# Reading an antibody interface with a DUF7660 protein

The target is a DUF7660 domain-containing protein from Pseudomonadaceae: MAPTIQTREDFQQFLALLAEDYRANGQEWENADIGSFLEALSIYSKDIDGYYKNTNQQVDASAPSWRVFAEMLCGARVYE

The starting binder is an antibody Fv: VH: QVQLQESGPGLVKPSQTLSLTCSFSGFSSKDKRPIMGWIRQPSGKGLEWLAYINGPNILFYNPSLKSRLTISKDTSKNQVSLKITSVTAADTAVYFCARVRLGRFAYWGQGTLVTVSS VL: DIQMTQSTSSLSASVGDRVTITCRASQRIYGFVAWYQQKPGKAVKLLIYYANNLQSGVPSRFSGSGSGTDYTLTISSLQQEDFATYFCQQSYDIPLTFGQGTKLEIK

A model of the two together, with the target as the first chain:
């Protein structure tokens, strides 16, 4: 769960889980190749504030944090 | 086969509200909540993006028209709609709906002409 | 707003020619450009996205390139069905904006 990601070690473990998810379920990812994933990540990094607003979360996406980085990566799998 | 069909009034009088509907079908089972948007093209002129609505219902409007635009969707009917209030002759155009993906327009309808005239 | 400029409004060419259409953004857009084909009476067709990716179902004679502010669409060997108007569009920032179009005409 992205809200539990607070340290660099939490983020490293998140990345390992994300890679496992790709190997097991990559065909369910909307953005499954490196090009489309990076495109989606770039766009979603600007739009993620809307996600936090719509879910009533007090998260300032303009301030860097391991949680925000992880949630951007997670969203980039499916953001369109 | 993806199908997108715009429906509009053809003729609208100045100061009235222009209402458009787009019906869509034929997206794959993996494309469960297609993001739809609107573009217009005045005769002999370029394309102007108007709006789109994404899966979480975040609304994106062209800022130059934002106060007059309303986009909505009806997922049960596979429809997306656009309203433009207080129309003038400058709103005369062919209106297209399109499937949006990461800010680009992957599939377009044929367009529907709307003329604003007395 | 990011302005997209296609300096050539009309271009004449023959079947078999290599054709290059250019587009310039008013600021750096990092490859967030798409190219479209418009023919009268037909739906607009996406050709290229994210500067150089070919959309599914589009013939390989179409390609895109560029970086920074300068982007191009190339048709390597022009076919009869390629005579159309071509638009670039940036997807880097709101509002999404299009170039004015380049009409490709038969010589």
């Amino acid at each position: 769960m992205a809200p539990t990601i607070q340290t660099r070690e939490d983020f490293q473990q998140f990345l390992a889980l994300l890679a496992e998810d790709y190997r097991a379920n990559g065909q369910e990812w909307e953005n499954a190749d490196i090009g489309s994933f990076l495109e989606a990540l770039s766009i979603y990094s600007k739009d993620i504030d809307g996600y936090y607003k719509n879910t009533n979360q007090q998260v300032d996406a303009s301030a860097p944090s391991w949680r925000v980085f992880a949630e951007m990566l997670c969203g980039a799998r499916v953001y369109e | 086969q993806v199908q997108l069909q715009e429906s509009g009034p053809g003729l609208v009088k100045p100061s009235q509200t222009l209402s458009l509907t787009c019906s869509f079908s034929g997206f794959s089972s993996k494309d469960k909540r297609p993001i739809m948007g609107w573009i217009r093209q005045p005769s002999g002129k370029g394309l102007e993006w108007l709006a789109y609505i994404n899966g979480p219902n975040i609304l994106f409007y062209n800022p130059s028209l934002k106060s007059r635009l309303t986009i909505s969707k009806d997922t049960s009917k596979n429809q997306v709609s656009l309203k433009i209030t207080s129309v003038t002759a400058a709103d005369t155009a062919v209106y297209f709906c399109a499937r949006v993906r990461l800010g680009r327009f992957a599939y377009w309808g044929q367009g529907t002409l709307v003329t604003v005239s007395s | 707003d990011i302005q997209m400029t296609q300096s050539t409004s009309s271009l004449s060419a023959s079947v078999g020619d290599r054709v290059t259409i250019t587009c310039r953004a008013s600021q750096r857009i990092y490859g967030f450009v798409a190219w479209y084909q418009q023919k009268p009476g037909k739906a607009v067709k996406l050709l290229i996205y994210y500067a150089n990716n070919l959309q599914s179902g589009v013939p390989s004679r179409f390609s895109g390139s560029g970086s920074g502010t300068d982007y191009t669409l190339t048709i390597s060997s022009l076919q009869q069905e390629d005579f159309a108007t071509y638009f670039c569009q940036q997807s880097y920032d709101i509002p999404l904006t299009f170039g004015q179009g380049t009409k490709l005409e038969i010589k």

Binder residues carry H: or L: for the heavy or light chain, and target residues have no prefix. Numbering is sequential along each chain.

The site spans a helical face, including E39, A40, I43, K46 and G50, and the loop residues E30, Y79 and E80. At the start, three CDR-H3 arginines pair with the glutamates while H:L102 lies between helix and loop. The light chain meets E39, I43 and K46. All structures and outcomes here are predictions, with no measured affinities behind them.

Each variant is made from, and compared with, the best design so far, called the incumbent.

## CDR-H3 and the acidic face

After H:L102P and L:Y50R, how well does the antibody bind? It is predicted to bind far less well, and the starting design remains the incumbent.

H:L102 rests against E39, A40, I43, Y79 and E80, and its backbone hydrogen-bonds to that of E80. L:Y50 leans on E39. The variant cannot be placed reliably, so its contacts are unknown. Proline restricts the backbone and lacks an amide hydrogen, which may disrupt the loop, but either substitution could be responsible.

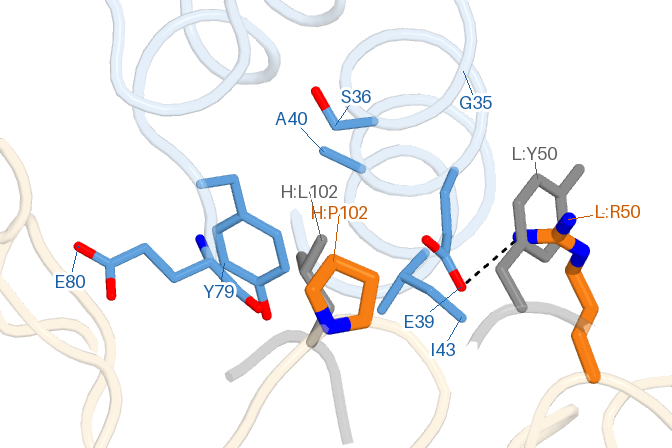
H:L102P and L:Y50R are shown with old side chains gray, new ones orange, and target residues, including E39, I43 and E80, blue. In every panel, a dashed line is a polar contact in that particular model; a bond that most other predictions lack is treated as absent in the text.

Before H:R99Y and H:R101N go on the order sheet, do they hurt binding? Yes, predicted binding suffers badly, and both are dropped.

Both arginines form salt bridges with E80, and H:R101 also pairs with E30. The variant has no dependable bound structure. Losing positive charge beside these glutamates may contribute, as may the fit of the new side chains.

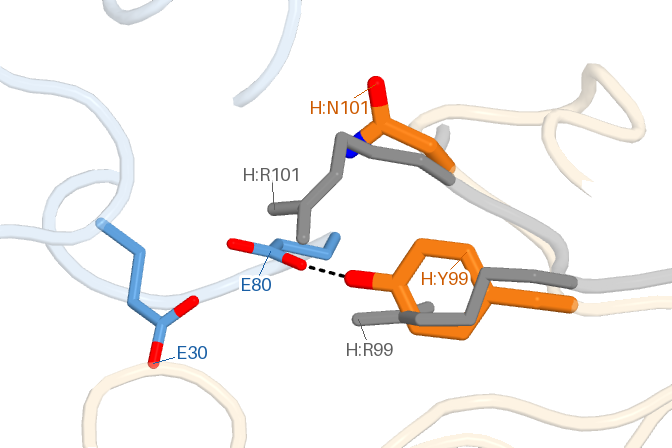
H:R99Y and H:R101N are shown with E30 and E80.

If we swap in H:G55N and H:G103R, does the binder hold on any differently? Yes, it is predicted to hold on far better, and this variant becomes the incumbent.

Neither glycine has a lasting target contact. H:R103 now lies along I43 and forms a salt bridge with D47, despite the nearby positive charge of K46. Arginine plausibly suits this spot because it offers both a hydrocarbon stem and a charged tip. H:N55 finds no consistent partner, although its neighbor H:N54 gains packing against Y79. The two substitutions share the credit.

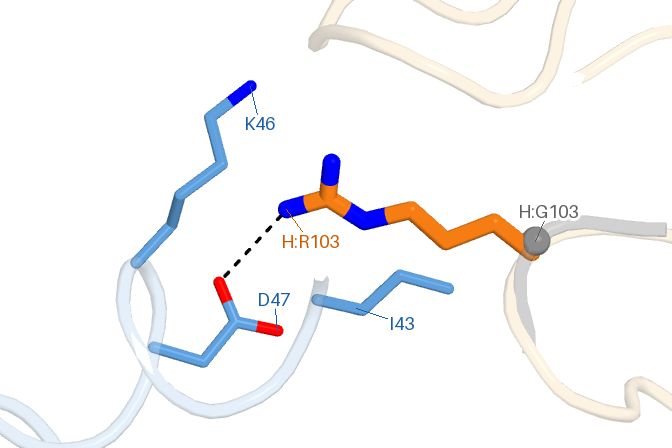
H:G103R is shown with I43, K46 and D47.

## Around Y79 and E80

What is the binding outcome of H:N54D with H:N57D? A predicted reduction, so the incumbent stays.

H:N54 hydrogen-bonds to Y79 and packs against it. Aspartate loses both contacts and puts a negative charge near D47, where repulsion is likely. Position H:57 only grazes the target's N54, before and after. Nearby, H:F60 leaves D47, while H:P56 gains contact with the target's N54.

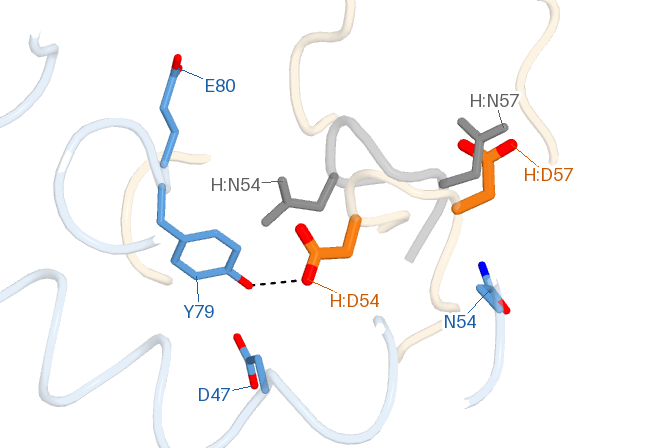
H:N54D and H:N57D are shown with the target's D47, N54, Y79 and E80.

Is it fair to say that H:I35S outperforms the incumbent? No, computed performance is on par, and isoleucine stays.

Isoleucine packs against E80, whereas serine hydrogen-bonds to it. H:N55 also gains contacts with V78 and E80, and H:K30 bonds to the Q27 backbone. In this setting, the new interactions may only offset the lost packing and the cost of taking polar groups out of water.

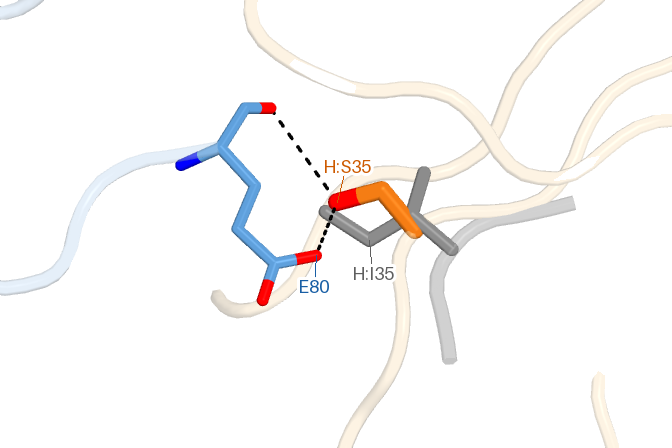
H:I35S is shown with E80.

## CDR-H3 beside E30 and N31

How well does the antibody bind after H:L102Y and L:Y50I? Less well, by prediction, so neither is kept.

Tyrosine preserves the backbone bond to E80 and adds a hydrogen bond to N31, but gives up leucine's contacts with A40 and Y79. L:I50 still touches E39, and H:R101 gains a salt bridge with E80, yet L:F32 loses both E39 and I43. The larger ring may sit poorly in leucine's space, though the light-chain substitution could also disturb the packing.

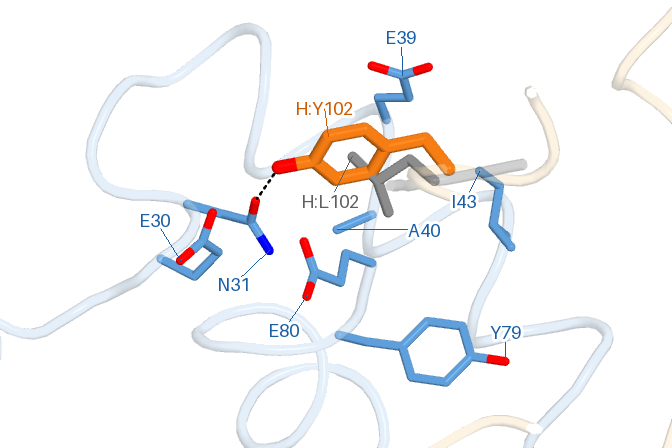
H:L102Y is shown with surroundings that include N31, A40, I43 and Y79.

Would ordering H:V100L with H:R101K cost any binding? Yes, binding is expected to suffer, and the incumbent stands.

Lysine keeps the salt bridge with E30 but lacks arginine's packing there and its hydrogen bonds to N31 and the E30 backbone. Position H:100 hardly reaches E80 with either side chain. H:N54 and H:F60 lose packing against Y79 and D47 respectively, and H:D31 comes near the like-charged E30. The cost could lie in these wider shifts and cannot be assigned to lysine alone.

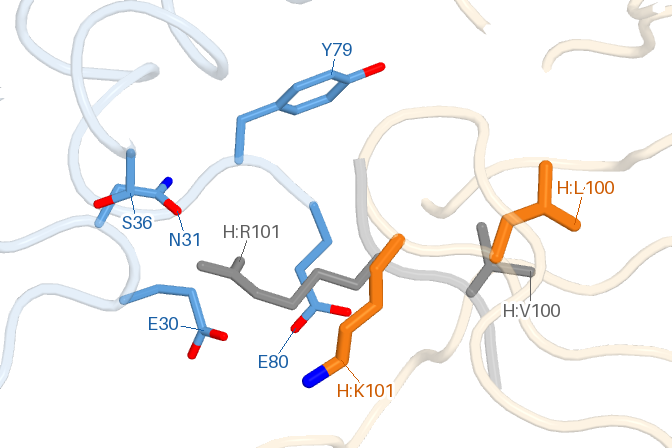
H:V100L and H:R101K are shown with E30, N31, S36, Y79 and E80.

## The heavy-chain loops around V78 to E80

With H:D31T and H:P56F swapped in, does the hold change? Yes, the modelled hold is better, and both substitutions enter the incumbent.

Phenylalanine retains proline's backbone hydrogen bond to the target's N54 and adds packing against Y44, Y51, V78 and Y79, a largely hydrophobic cluster well suited to an aromatic ring. Threonine makes no lasting contact but removes a negative charge near E80. Either change could help. H:N55 now bonds to the backbones of V78 and E80, while H:R101 loses its salt bridge with E30 and L:Y92 its bond to K46.

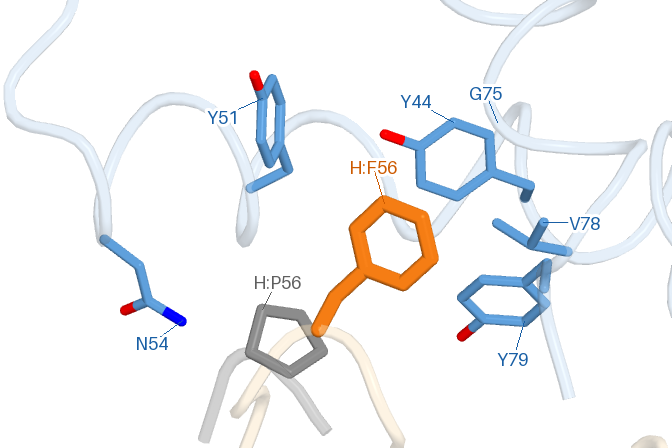
H:P56F is shown with the target's Y44, Y51, N54, G75, V78 and Y79.

What comes of H:I35S in this incumbent? A predicted improvement, and serine is carried forward.

Where isoleucine only packs against E80, serine now both packs and hydrogen-bonds. L:Y92 regains K46, although H:I58 loses contact with D47. The same substitution was neutral earlier, so its value depends on the surrounding sequence. Perhaps H:T31 and H:F56 let E80 settle where a small polar residue serves it better.

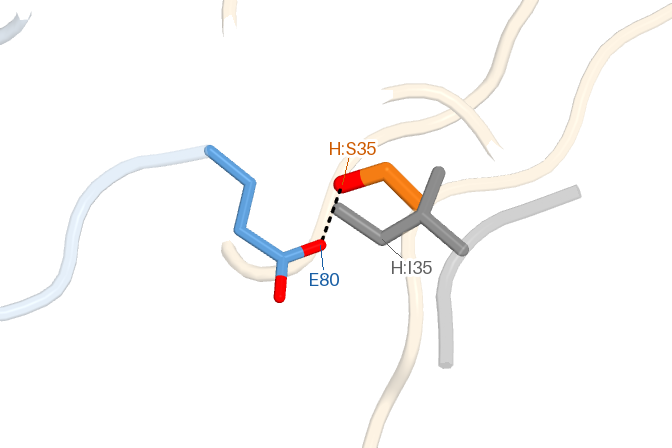
H:I35S is shown beside E80.

Can we say that H:N54V with H:N55D outperforms the incumbent? No, it is computed to underperform by a wide margin and is set aside.

Valine still touches Y79 but cannot supply asparagine's side-chain hydrogen bond. H:D55 loses the bonds to the V78 and E80 backbones, plausibly because aspartate has no amide donor and carries the same charge as E80. H:F56 also slips away from Y44 and V78, suggesting that the asparagines help seat the ring.

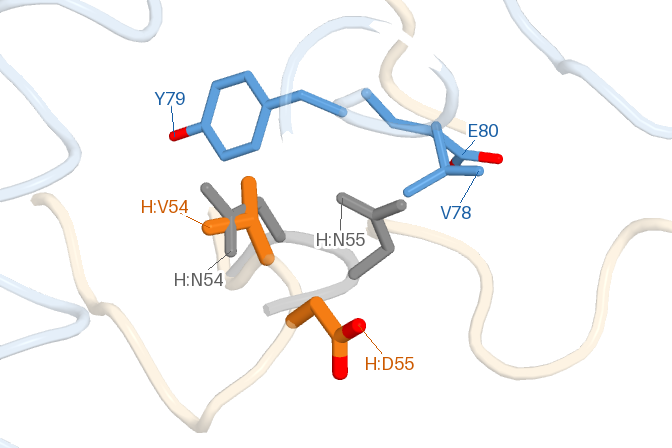
H:N54V and H:N55D are shown with V78, Y79 and E80.

After H:R101K alone, how well does the antibody bind? It is predicted to bind about as well as before, and arginine stays.

In this incumbent, arginine again pairs with E30, and it hydrogen-bonds to N31. Lysine keeps just the salt bridge, while H:L102 gains contact with Y79. Positive charge seems sufficient here. The earlier loss may therefore reflect H:V100L or the different background.

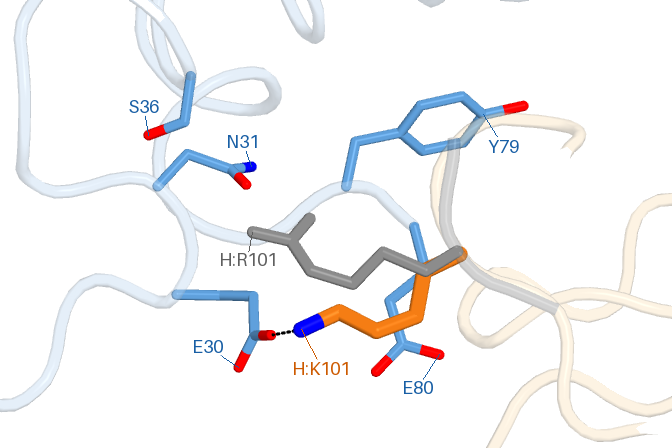
H:R101K is shown with E30, N31, S36, Y79 and E80.

Before we order H:P34Y with H:N55Y, is there any harm to binding? Yes, the predicted harm is large, and neither is adopted.

H:Y55 lies against V78, Y79 and E80 but lacks asparagine's hydrogen bonds to the target backbone. Position H:34 only brushes E80 in either form, although the bonds between neighboring H:S35 and E80 rearrange. Bulk may be a poor replacement for precise hydrogen bonds, and removing proline may also reshape CDR-H1.

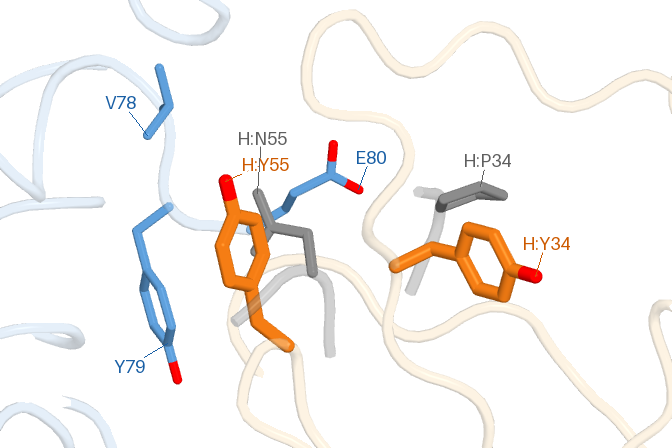
H:P34Y and H:N55Y are shown with V78, Y79 and E80.

## The helical surface and its rim

If H:F56N and H:L102A are swapped in, is the hold any different? Yes, it is predicted to weaken greatly, so the incumbent is unchanged.

Phenylalanine nestles among Y44, Y51, G75, V78 and Y79, whereas asparagine merely skims that patch. Alanine retains E39 but loses leucine's contacts with A40, I43 and E80, including the backbone bond. Stripping two hydrophobic patches likely explains the loss, though their separate shares are unknown.

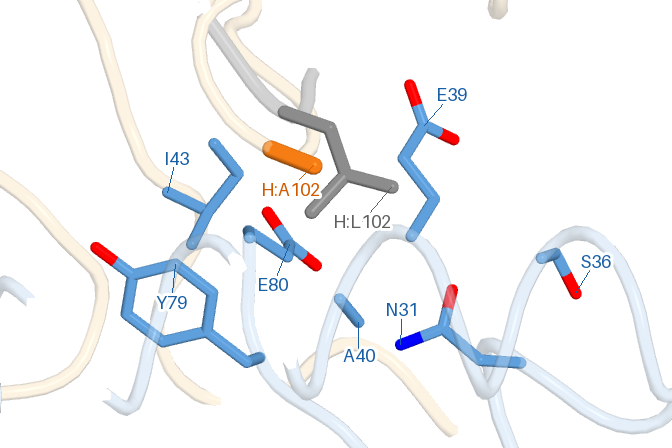
H:L102A is shown with surroundings that include E39, A40, I43 and E80.

What is the outcome of H:N57S with H:R99G? No meaningful shift in predicted binding, and the incumbent is retained.

Position H:57 bonds to the target's N54 through its own backbone, which serine does too. Glycine removes the H:R99 salt bridge with E80. The contacts do not explain why this is tolerated, but it suggests that losing that bridge was not the main cost of H:R99Y with H:R101N.

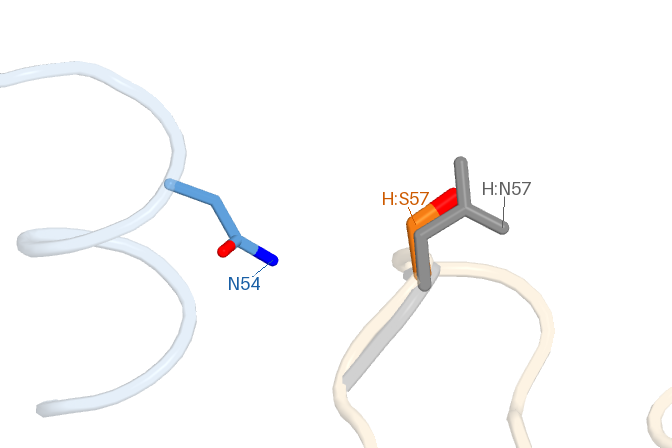
H:N57S is shown with the target's N54.

Is it accurate to say that L:N52D outperforms the incumbent? No, their predicted binding is on par, and asparagine stays.

Neither side chain makes sustained contact with the target, so the added charge is probably too remote to matter.

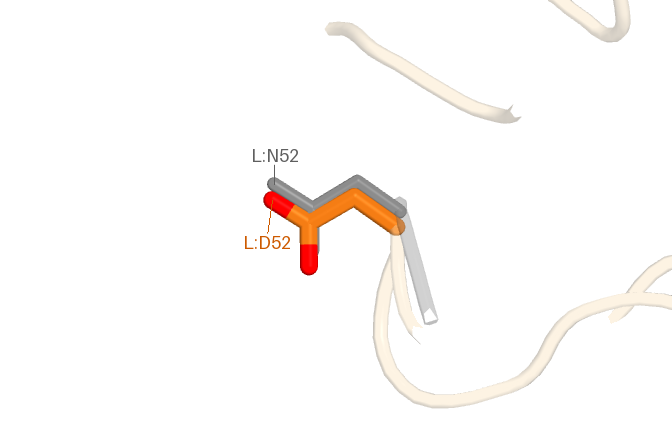
L:N52D is shown with no target residue close enough to draw.

## The whole interface

The best design carries H:D31T, H:I35S, H:G55N, H:P56F and H:G103R. It has a confidently modelled interface and is predicted to bind far better than the start.

Its sequence is: VH: QVQLQESGPGLVKPSQTLSLTCSFSGFSSKTKRPSMGWIRQPSGKGLEWLAYINNFNILFYNPSLKSRLTISKDTSKNQVSLKITSVTAADTAVYFCARVRLRRFAYWGQGTLVTVSS VL: DIQMTQSTSSLSASVGDRVTITCRASQRIYGFVAWYQQKPGKAVKLLIYYANNLQSGVPSRFSGSGSGTDYTLTISSLQQEDFATYFCQQSYDIPLTFGQGTKLEIK

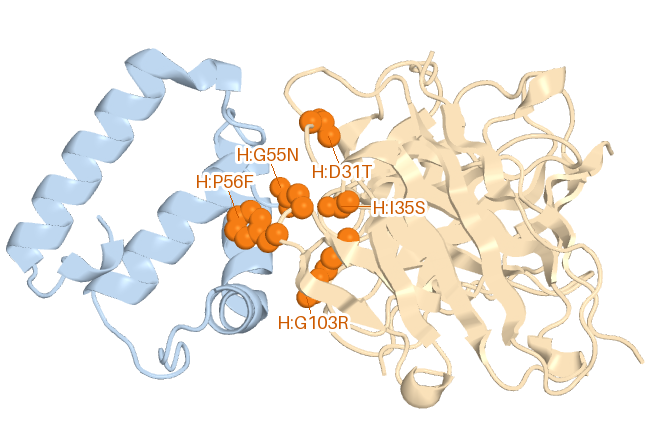
The final complex is shown with the target pale blue, the binder pale orange, and side chains that differ from the start as orange spheres.

The predictions favor two hydrophobic anchors: phenylalanine at H:56 among Y44, Y51, V78 and Y79, and leucine at H:102 against A40 and I43. Around these, they favor asparagines at H:54 and H:55 to hydrogen-bond with V78 to E80, and serine at H:35 once H:T31 and H:F56 are present. They also favor well-placed positive charge, with arginine at H:103 for D47 and arginine or lysine at H:101 for E30. H:R104, L:F32, L:Y50 and L:Y92 complete the contact with the helix, though none is tested alone, while H:57, H:99 and L:52 appear more forgiving.

Judging from paired substitutions, the predictions argue against acidic residues at H:54 or H:55, replacing those amides with valine or tyrosine respectively, shrinking the anchors, and putting proline or tyrosine at H:102.